# Designing an antibody against an archaeal adenylate kinase

The target is an archaeal adenylate kinase, UniProt Q9V1V9.

Target sequence: MSFVVIITGIPGVGKSTITRLALQRTKAKFKLINFGDLMFEEAVKAGLVNHRDEMRKLPLEIQRDLQMKVAKKISEMARQQPILLDTHATIKTPHGYLLGLPYEVIKTLNPNFIVIIEATPSEILGRRLRDLKRDRDVETEEQIQRHQDLNRAAAIAYAMHSNALIKIIENHEDKGLEEAVNELVEILDLAVKEYA

The site is a mostly helical surface running from E42 to E76. It mixes hydrophobic residues, such as L48, L58 and I62, with charged ones, such as E54, D65, K69 and K72.

The binder is an antibody Fv, which at the outset cannot be placed on the target with confidence.

Starting sequence: VH: QVQLVQSGAEVKKPGASVKVSCETSGYTFTSYGISWVRQAPGHGLEWMGWISAYNGNTNYAQKLQGRVTMTTDTSTSTAYMELRSLRSDDTAVYYCARDRFYYRGMDVWGQGTLVTVSS VL: DIQMTQSPSSVSASVGDRVTITCRASQGISSWLAWFQHKPGKAPKLLIYAASSLQSGVPSRFSGSGSGTDFTLTISSLQPEDFATYYCQQADSFPYTFGQGTRLEIK

Predicted starting complex, target first:
């Protein structure tokens, strides 16, 4: 038995705050995993990198093989404990958007839910502008909306390959945080039945 | 169409060194590692070590530490294994294998190189 | 170093038989185990990787199972070309290690 929840959202939606609060409140003992962190750990063990900034320089085939190893590792962990998997559904590049998870990776992960955290473009832009460390990635509200639309499309593609249910959770500044956390907790609490 | 072609058989005296080459084709050399495996007559397979063609990092079997050196030449897509201070029990067939680093293993092998160490 | 112990050392079987070979690791290796077939005069051939994943081009009568420390290779219906020595190999951590081999002989 396994229970895997993928959580995704573009920068500025408040995903980390929602995740942290929901994990404090859920009845299930989830393990929170960042896909990129496991990728780095495996690359270090394999002698491929010494520092995290080298990860993006790895040849594509090496990155794909690391993704598969990490997916298998997560699948094995999920037999023991429910997994909340923090990952990117899409990755913005100078030449377009890259889907973050290939078909074989999604099939191996076999998620039960793909949770998409969203907010309005104006809310996201406001949050990003307050974070001066991120000024190189300034997007217009129109570009932010396109990015959310593509992120949702990527999640739908992943669900088609995995039987996962898609849940969109809106994180609005007007009391939306508490509702968003409660919606995520309801999903996470479903895991209690699978491991009881 | 992935191919690993090794250098020919060698006869060496105790105390000498041998350097076996493994010329690769049909794939992107720098995206994989190369493992070296040997089999002495009447014995099983023994993993000798591994080298990353991407960055040159190596890992050697502990019993061979200090006697083995693995290198690559990216301009010729060739891996090399040098074994020094040869002993009669180093007589074996030596294989190179493309190594996908971790979960997919040694999927394509060279034809093997017989190294005979005799006085 | 992680010791890999195969059982049995040899087996004699007829065409059509189901053959099972086991491999035990001296410590947990998760699912990072491979199985190889080795015939005299030829290079070893990868059959199974990650304990249970069938390598491309390998017949479906070969299967692998197990995790942790105990692993099994199964040939569901032995064919004449399956006469060979079989090795397990752990790929969890360096140094990689092989089992001692199992010689499969056709009666």
């Amino acid at each position: 038995m396994s229970f895997v929840v993928i959580i995704t959202g573009i920068p500025g939606v408040g995903k980390s705050t929602i995740t942290r609060l929901a994990l404090q409140r859920t009845k299930a003992k989830f393990k929170l995993i960042n896909f990129g962190d496991l990728m780095f750990e495996e690359a270090v063990k394999a002698g491929l990198v010494n520092h995290r900034d080298e990860m993006r320089k790895l040849p594509l085939e090496i990155q794909r093989d690391l993704q598969m190893k990490v997916a298998k590792k997560i699948s094995e962990m999920a037999r023991q404990q429910p997994i909340l998997l923090d990952t990117h559904a899409t990755i913005k590049t100078p030449h377009g958007y890259l889907l973050g998870l290939p078909y074989e990776v999604i099939k191996t992960l076999n998620p039960n839910f793909i949770v998409i955290i969203e907010a309005t473009p104006s809310e996201i832009l406001g949050r990003r502008l307050r974070d001066l460390k991120r000024d190189r990635d300034v997007e217009t509200e129109e570009q932010i909306q396109r990015h959310q639309d593509l992120n949702r499309a990527a999640a739908i593609a992943y669900a088609m390959h995995s039987n996962a249910l898609i849940k969109i959770i809106e994180n609005h500044e007007d009391k939306g945080l508490e509702e968003a956390v409660n919606e995520l907790v309801e999903i996470l609490d479903l895991a209690v039945k699978e491991y009881a | 169409q992935v191919q690993l072609v090794q250098s020919g058989a060698e006869v060496k005296k105790p105390g000498a060194s041998v350097k076996v080459s493994c010329e690769t084709s049909g794939y992107t050399f720098t995206s994989y590692g190369i493992s070296w495996v040997r089999q002495a007559p009447g014995h099983g397979l023994e993993w000798m070590g591994w080298i990353s063609a991407y960055n040159g990092n190596t890992n050697y079997a502990q019993k061979l530490q200090g006697r083995v050196t693995m290198t690559t030449d990216t301009s010729t897509s060739t891996a090399y294994m040098e074994l020094r201070s040869l002993r009669s029990d180093d007589t074996a067939v030596y294989y190179c294998a493309r190594d996908r680093f971790y979960y997919r293993g040694m999927d394509v092998w060279g034809q093997g190189t017989l190294v005979t160490v005799s006085s | 170093d992680i010791q890999m112990t195969q059982s049995p050392s040899s087996v004699s079987a007829s065409v059509g038989d189901r053959v099972t070979i086991t491999c035990r690791a001296s410590q947990g290796i998760s699912s990072w185990l491979a199985w190889f077939q080795h015939k005299p005069g030829k290079a070893p051939k990868l059959l199974i990787y990650a304990a249970s994943s069938l390598q491309s081009g390998v017949p479906s009568r070969f299967s692998g199972s197990g995790s942790g420390t105990d692993f099994t290779l199964t040939i569901s219906s032995l064919q004449p070309e399956d006469f060979a020595t079989y090795y397990c190999q752990q790929a969890d951590s360096f140094p990689y290690t092989f089992g001692q081999g199992t010689r499969l002989e056709i009666k």

The prefixes H: and L: mark the antibody's heavy and light chains, and residues without a prefix belong to the target. Numbering runs sequentially along each chain. Each candidate is built on the best design so far, called the reference, and compared with it. All structures and binding outcomes here are computed, not measured.

## Candidate 1: H:S31→H and H:R104→Y

Next to the starting design, this variant is predicted to bind equally poorly. It puts an imidazole in place of a small hydroxyl side chain in CDR-H1 and trades a positive charge for an aromatic ring in CDR-H3. Neither design has a reliable placement, so there are no contacts to interpret. The start remains the reference.

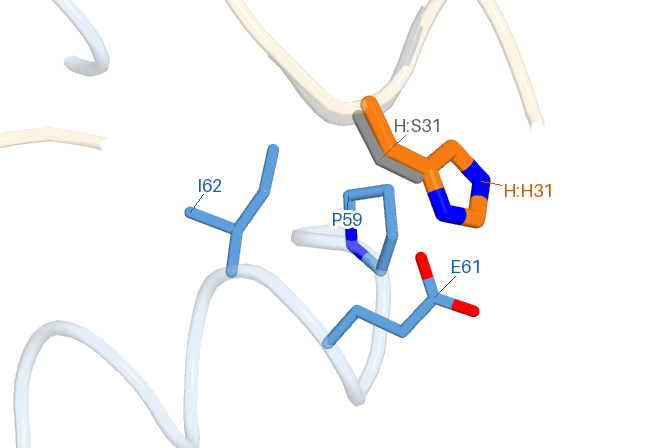
H:S31→H near P59, E61 and I62, with the old side chain gray, the new one orange and target residues blue. Each close-up shows one of several predicted models, with close polar atoms joined by dashes; the text follows the consensus of the predictions, so the two can differ.

## Candidate 2: H:F101→I and H:R104→Y

In predicted binding, this variant is just as poor as the reference. Both changes lie in CDR-H3, which loses a ring at one position and gains one at another. The antibody still finds no clear position on the target, and neither change is kept.

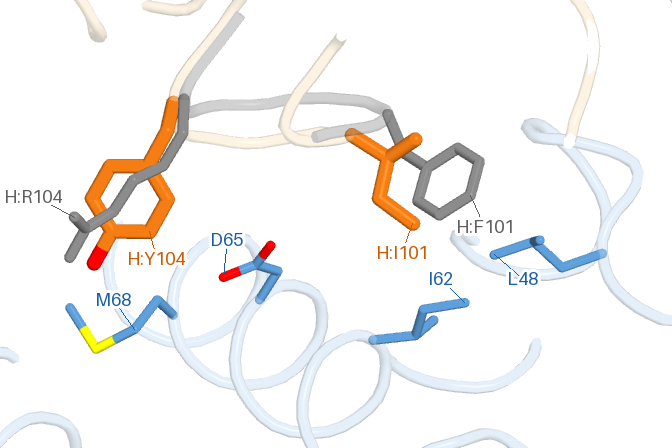
H:F101→I and H:R104→Y with target residues L48, I62, D65 and M68.

## Candidate 3: H:D99→G and H:R104→Y

The complex bearing these two CDR-H3 changes is predicted to be tighter than that of the reference. A credible binding arrangement appears, in which H:Y104 rests against A46 and H:G99 makes no lasting target contact.

The tyrosine did not suffice in the earlier pairings, which suggests a role for the glycine, perhaps in letting the loop bend differently. Neither change is tested alone, however. Both enter the new reference.

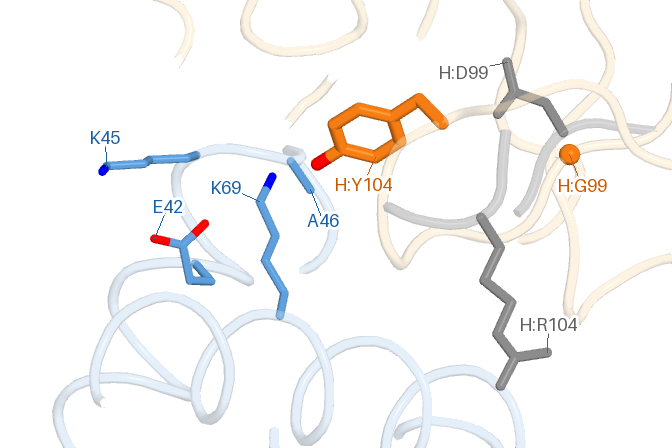
H:D99→G and H:R104→Y beside E42, K45, A46 and K69, with the old binder superimposed on the new pose.

## Candidate 4: H:G33→Y, H:G99→D and H:F101→L

Compared with the reference, this variant is predicted to bind worse. In the reference, H:F101 lies against L48 and I62 and hydrogen-bonds to D65 through its backbone, while neither glycine holds a contact. The variant can no longer be placed reliably. A large ring at H:33 in CDR-H1 may crowd the interface, but this comparison cannot separate the three changes. All are dropped.

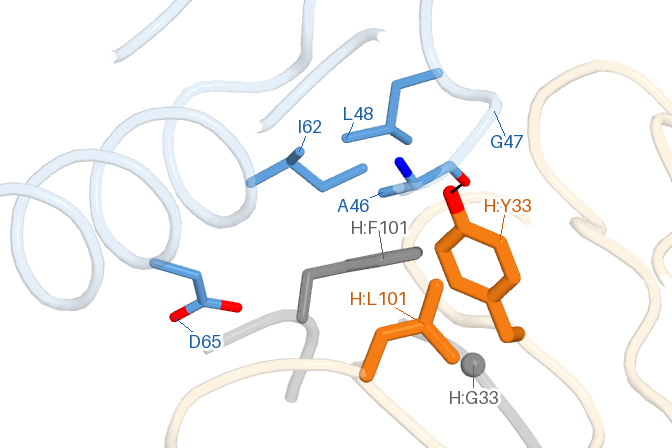
H:G33→Y and H:F101→L with A46, G47, L48, I62 and D65.

## Candidate 5: H:T28→H, H:F101→M and H:Y102→E

This variant is modelled as a weaker binder than the reference. H:T28 in CDR-H1 only grazes E61, but the two rings are well engaged: H:F101 with L48 and I62, and H:Y102 with D65, M68 and K69. After the changes, no convincing complex forms. Removing both rings plausibly costs packing, and the glutamate may be repelled by D65. The reference stands.

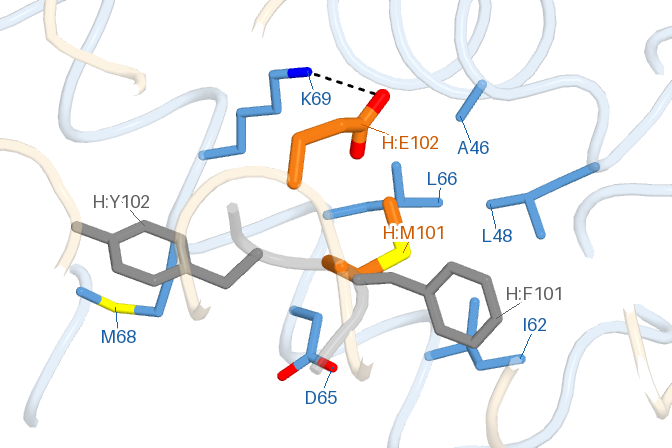
H:F101→M and H:Y102→E among target residues including L48, I62, D65, M68 and K69.

## Candidate 6: H:S31→N and H:G99→D

With these changes, the complex is expected to be looser. H:S31 touches E61 and hydrogen-bonds to it in the reference, whereas the variant has no dependable placement. The longer asparagine may spoil that bond, or the returning aspartate may alter CDR-H3. Neither is adopted.

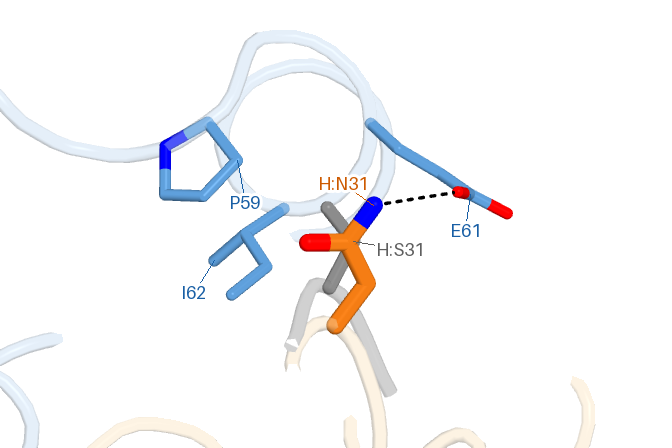
H:S31→N next to P59, E61 and I62.

## Candidate 7: H:G99→D and L:Y96→R

Next to the reference, this variant binds worse in the prediction. Neither H:G99 nor L:Y96, in CDR-L3, steadily touches the target, so lost side-chain contacts do not explain why the placement becomes uncertain. The new charges may act indirectly on loop shape. The reference is unchanged.

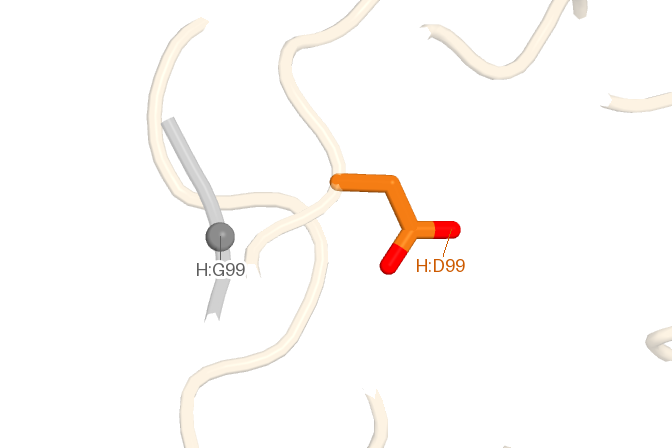
H:G99→D, with no target residue close enough to draw.

## Candidate 8: H:G33→I, H:G99→D and H:F101→L

This variant is a stronger predicted binder than the reference. The antibody shifts on the target. H:I33 now meets I62, H:L101 lies against D65, and H:D99 has no persistent contact. In CDR-H2, H:W50 gains packing with L48, while H:N57 and H:N59 hydrogen-bond to the backbones of L48 and A46, respectively. In exchange, H:S31 loses its packing with E61, and H:Y54 leaves L48 and I62.

Notice that candidate 4 differs only in having tyrosine at H:33. Isoleucine is therefore preferred to tyrosine here, probably because a compact, branched side chain fits beside I62 where a long ring does not. Notice too that glycine at H:99 is dispensable in this setting. All three changes are carried forward.

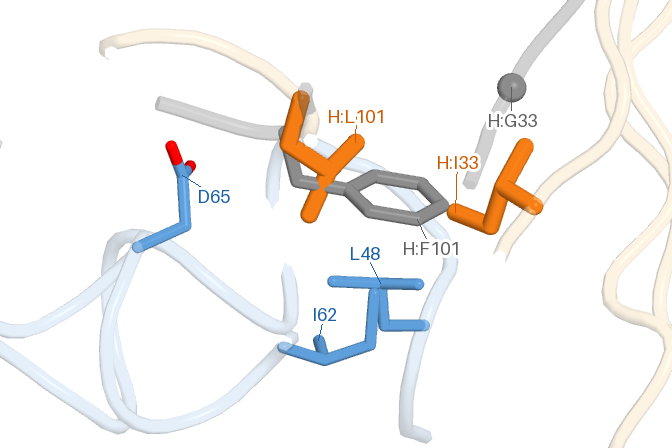
H:G33→I and H:F101→L with L48, I62 and D65.

## Candidate 9: H:Y54→F and H:N57→R

The complex bearing these CDR-H2 changes is predicted to be far tighter. Before, H:Y54 lies against K57 and P59 and hydrogen-bonds to the K57 backbone. Lacking the hydroxyl, H:F54 settles among L48, L58, P59 and I62, a hydrophobic patch that suits a bare ring.

H:R57 keeps the asparagine's hydrogen bond to the L48 backbone. Its longer side chain also runs along L48, V49 and N50 and forms a salt bridge with E54. Nearby, H:I33 gains L48, H:W50 gains A46 and H:N55 bonds to the L48 backbone, although H:Y103 loses K72. Better burial and charge pairing may both contribute, so the credit belongs to the pair. This candidate becomes the reference.

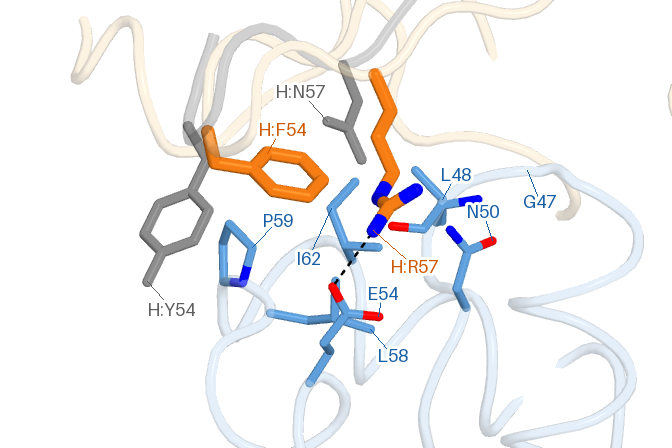
H:Y54→F and H:N57→R with target residues including L48, N50, E54, L58, P59 and I62.

## Candidate 10: H:T30→I and L:Y96→W

This variant and the reference are predicted to bind about equally well. H:30 in CDR-H1 only brushes P59 with either side chain, and neither ring at L:96 engages the target steadily. Elsewhere, H:R57 gains hydrogen bonds while H:I33 and H:W50 lose some packing. Added bulk at these outlying positions seems to offer little, and it is not kept.

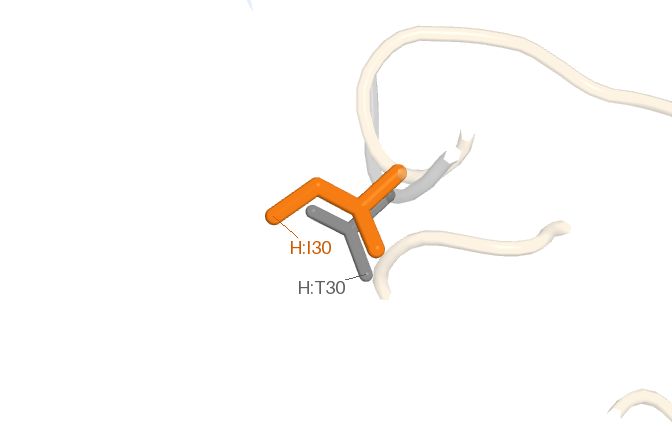
H:T30→I, with no target residue near enough to appear.

## Candidate 11: H:S31→T and H:Y104→H

In computed binding, this variant is little different from the reference. H:T31 makes firmer contact with P59 than serine does. H:H104 keeps the tyrosine's packing and backbone hydrogen bond with D65 and adds a side-chain bond, but gives up R64. H:R100 gains a salt bridge with D65, while H:Y32 and H:I33 lose packing. The gains may simply offset the losses, and the reference stays.

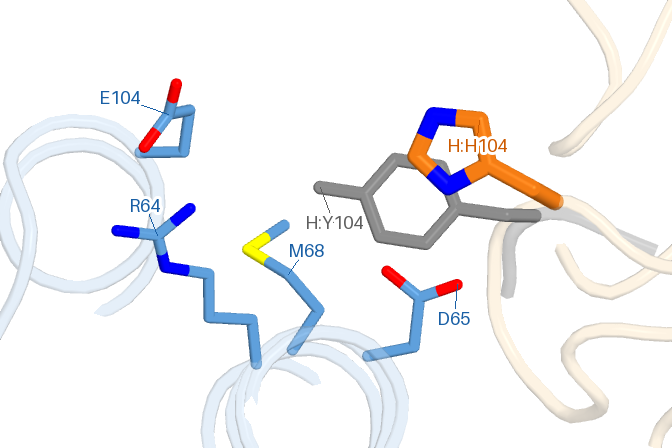
H:Y104→H with target residues R64, D65, M68 and E104.

## Candidate 12: H:I33→L and L:A50→D

The modelled complex is about as tight as that of the reference. Leucine at H:33 only skims L48 and I62, which isoleucine presses against, and H:F54 also loses these two residues. In CDR-L2, where alanine has no stable contact, L:D50 forms a salt bridge with K72, and L:S31 bonds to the same lysine. The polar gains may compensate for poorer packing. Neither change is retained.

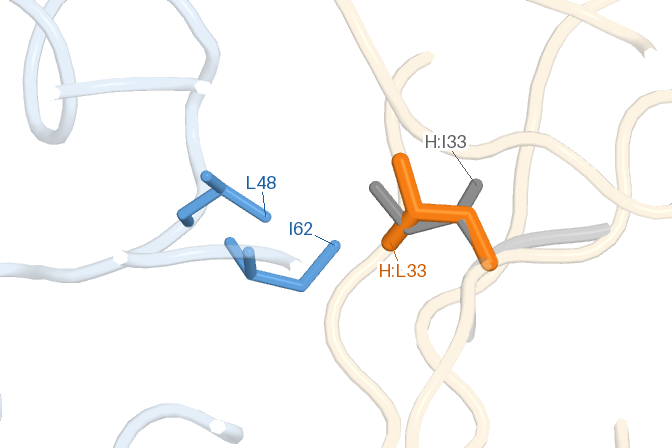
H:I33→L beside L48 and I62.

## Candidate 13: H:S31→T and L:A50→D

Set against the reference, this variant is expected to bind about equally well. H:T31, like serine, only grazes P59, E61 and I62. L:D50 again pairs with K72, while H:I33 and H:W50 lose some packing. The salt bridge brings no net gain in either candidate, perhaps because water already solvates these charges well. The reference holds.

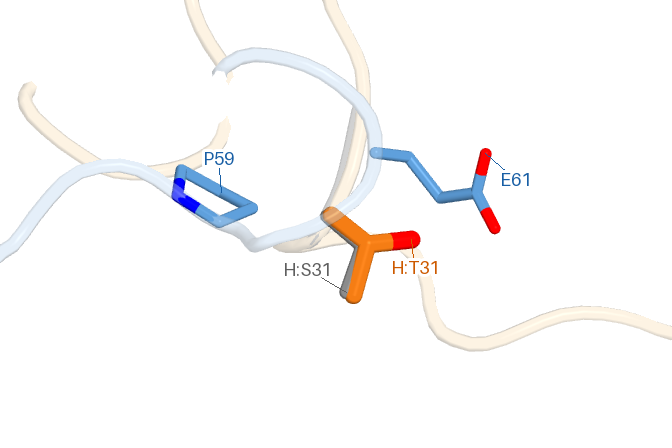
H:S31→T near P59 and E61.

## Candidate 14: H:S52→F

The H:S52→F variant is much the same as the reference in predicted binding. Serine at this CDR-H2 position hardly reaches L48, whereas phenylalanine covers L48, L58, P59 and I62. That patch is already occupied by H:F54, which now loses L48 and I62 and picks up K57. H:R57 also trades its bond to the L48 backbone for one to G47. The two rings appear to compete for one surface, and the change is not kept.

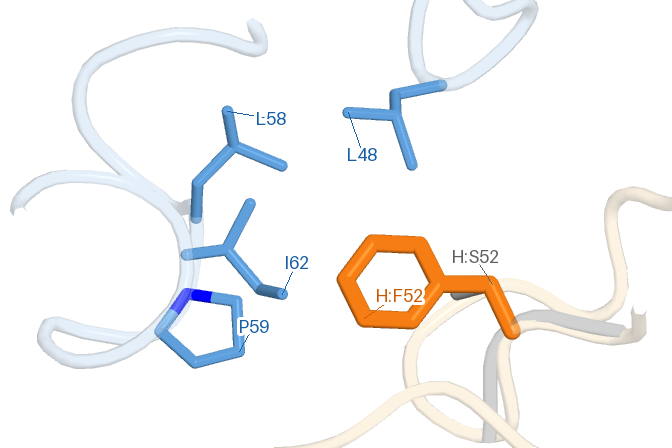
H:S52→F with target residues L48, L58, P59 and I62.

## The final design

The best design is candidate 9, predicted to bind far better than the start, with moderate confidence in its modelled interface. It carries H:G33→I, H:Y54→F, H:N57→R, H:F101→L and H:R104→Y, with H:99 back at its original aspartate.

Final sequence: VH: QVQLVQSGAEVKKPGASVKVSCETSGYTFTSYIISWVRQAPGHGLEWMGWISAFNGRTNYAQKLQGRVTMTTDTSTSTAYMELRSLRSDDTAVYYCARDRLYYYGMDVWGQGTLVTVSS VL: DIQMTQSPSSVSASVGDRVTITCRASQGISSWLAWFQHKPGKAPKLLIYAASSLQSGVPSRFSGSGSGTDFTLTISSLQPEDFATYYCQQADSFPYTFGQGTRLEIK

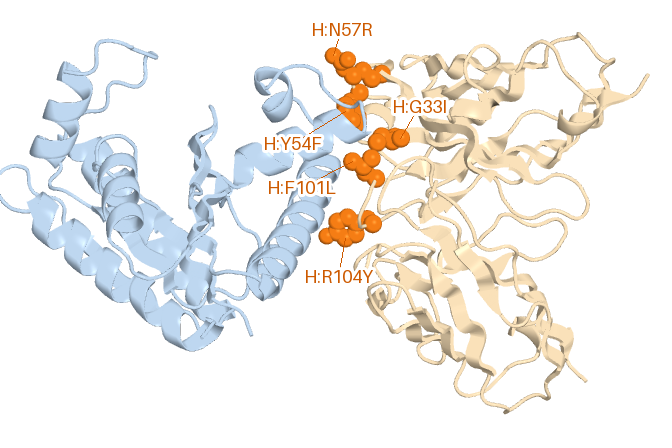
The final complex, with the target pale blue, the binder pale orange and side chains that differ from the start as orange spheres.

## What this target wants from a binder

The predictions favor well-fitted hydrophobic cover for L48, L58, P59 and I62: a branched aliphatic side chain at H:33 and phenylalanine at H:54, with H:W50 lying over A46 to L48. Around that patch, they favor hydrogen-bond donors for the target's backbone, namely asparagines at H:55 and H:59 and an arginine at H:57 that also reaches E54.

Along the helix bearing D65, the favored design uses leucine at H:101 and tyrosines at H:102 to H:104 for packing, while the backbones of those tyrosines hydrogen-bond to D65. The light chain supports them, with L:W32 against K69 and K72 and the acidic L:D92 paired with K69.

The predictions argue against tyrosine at H:33 and, less directly, against replacing the H:101 and H:102 rings with methionine and glutamate or placing arginine at L:96. They show no net benefit in the variants with more bulk at H:30 or H:31, a salt bridge to K72, or a second ring on the patch that H:F54 already covers.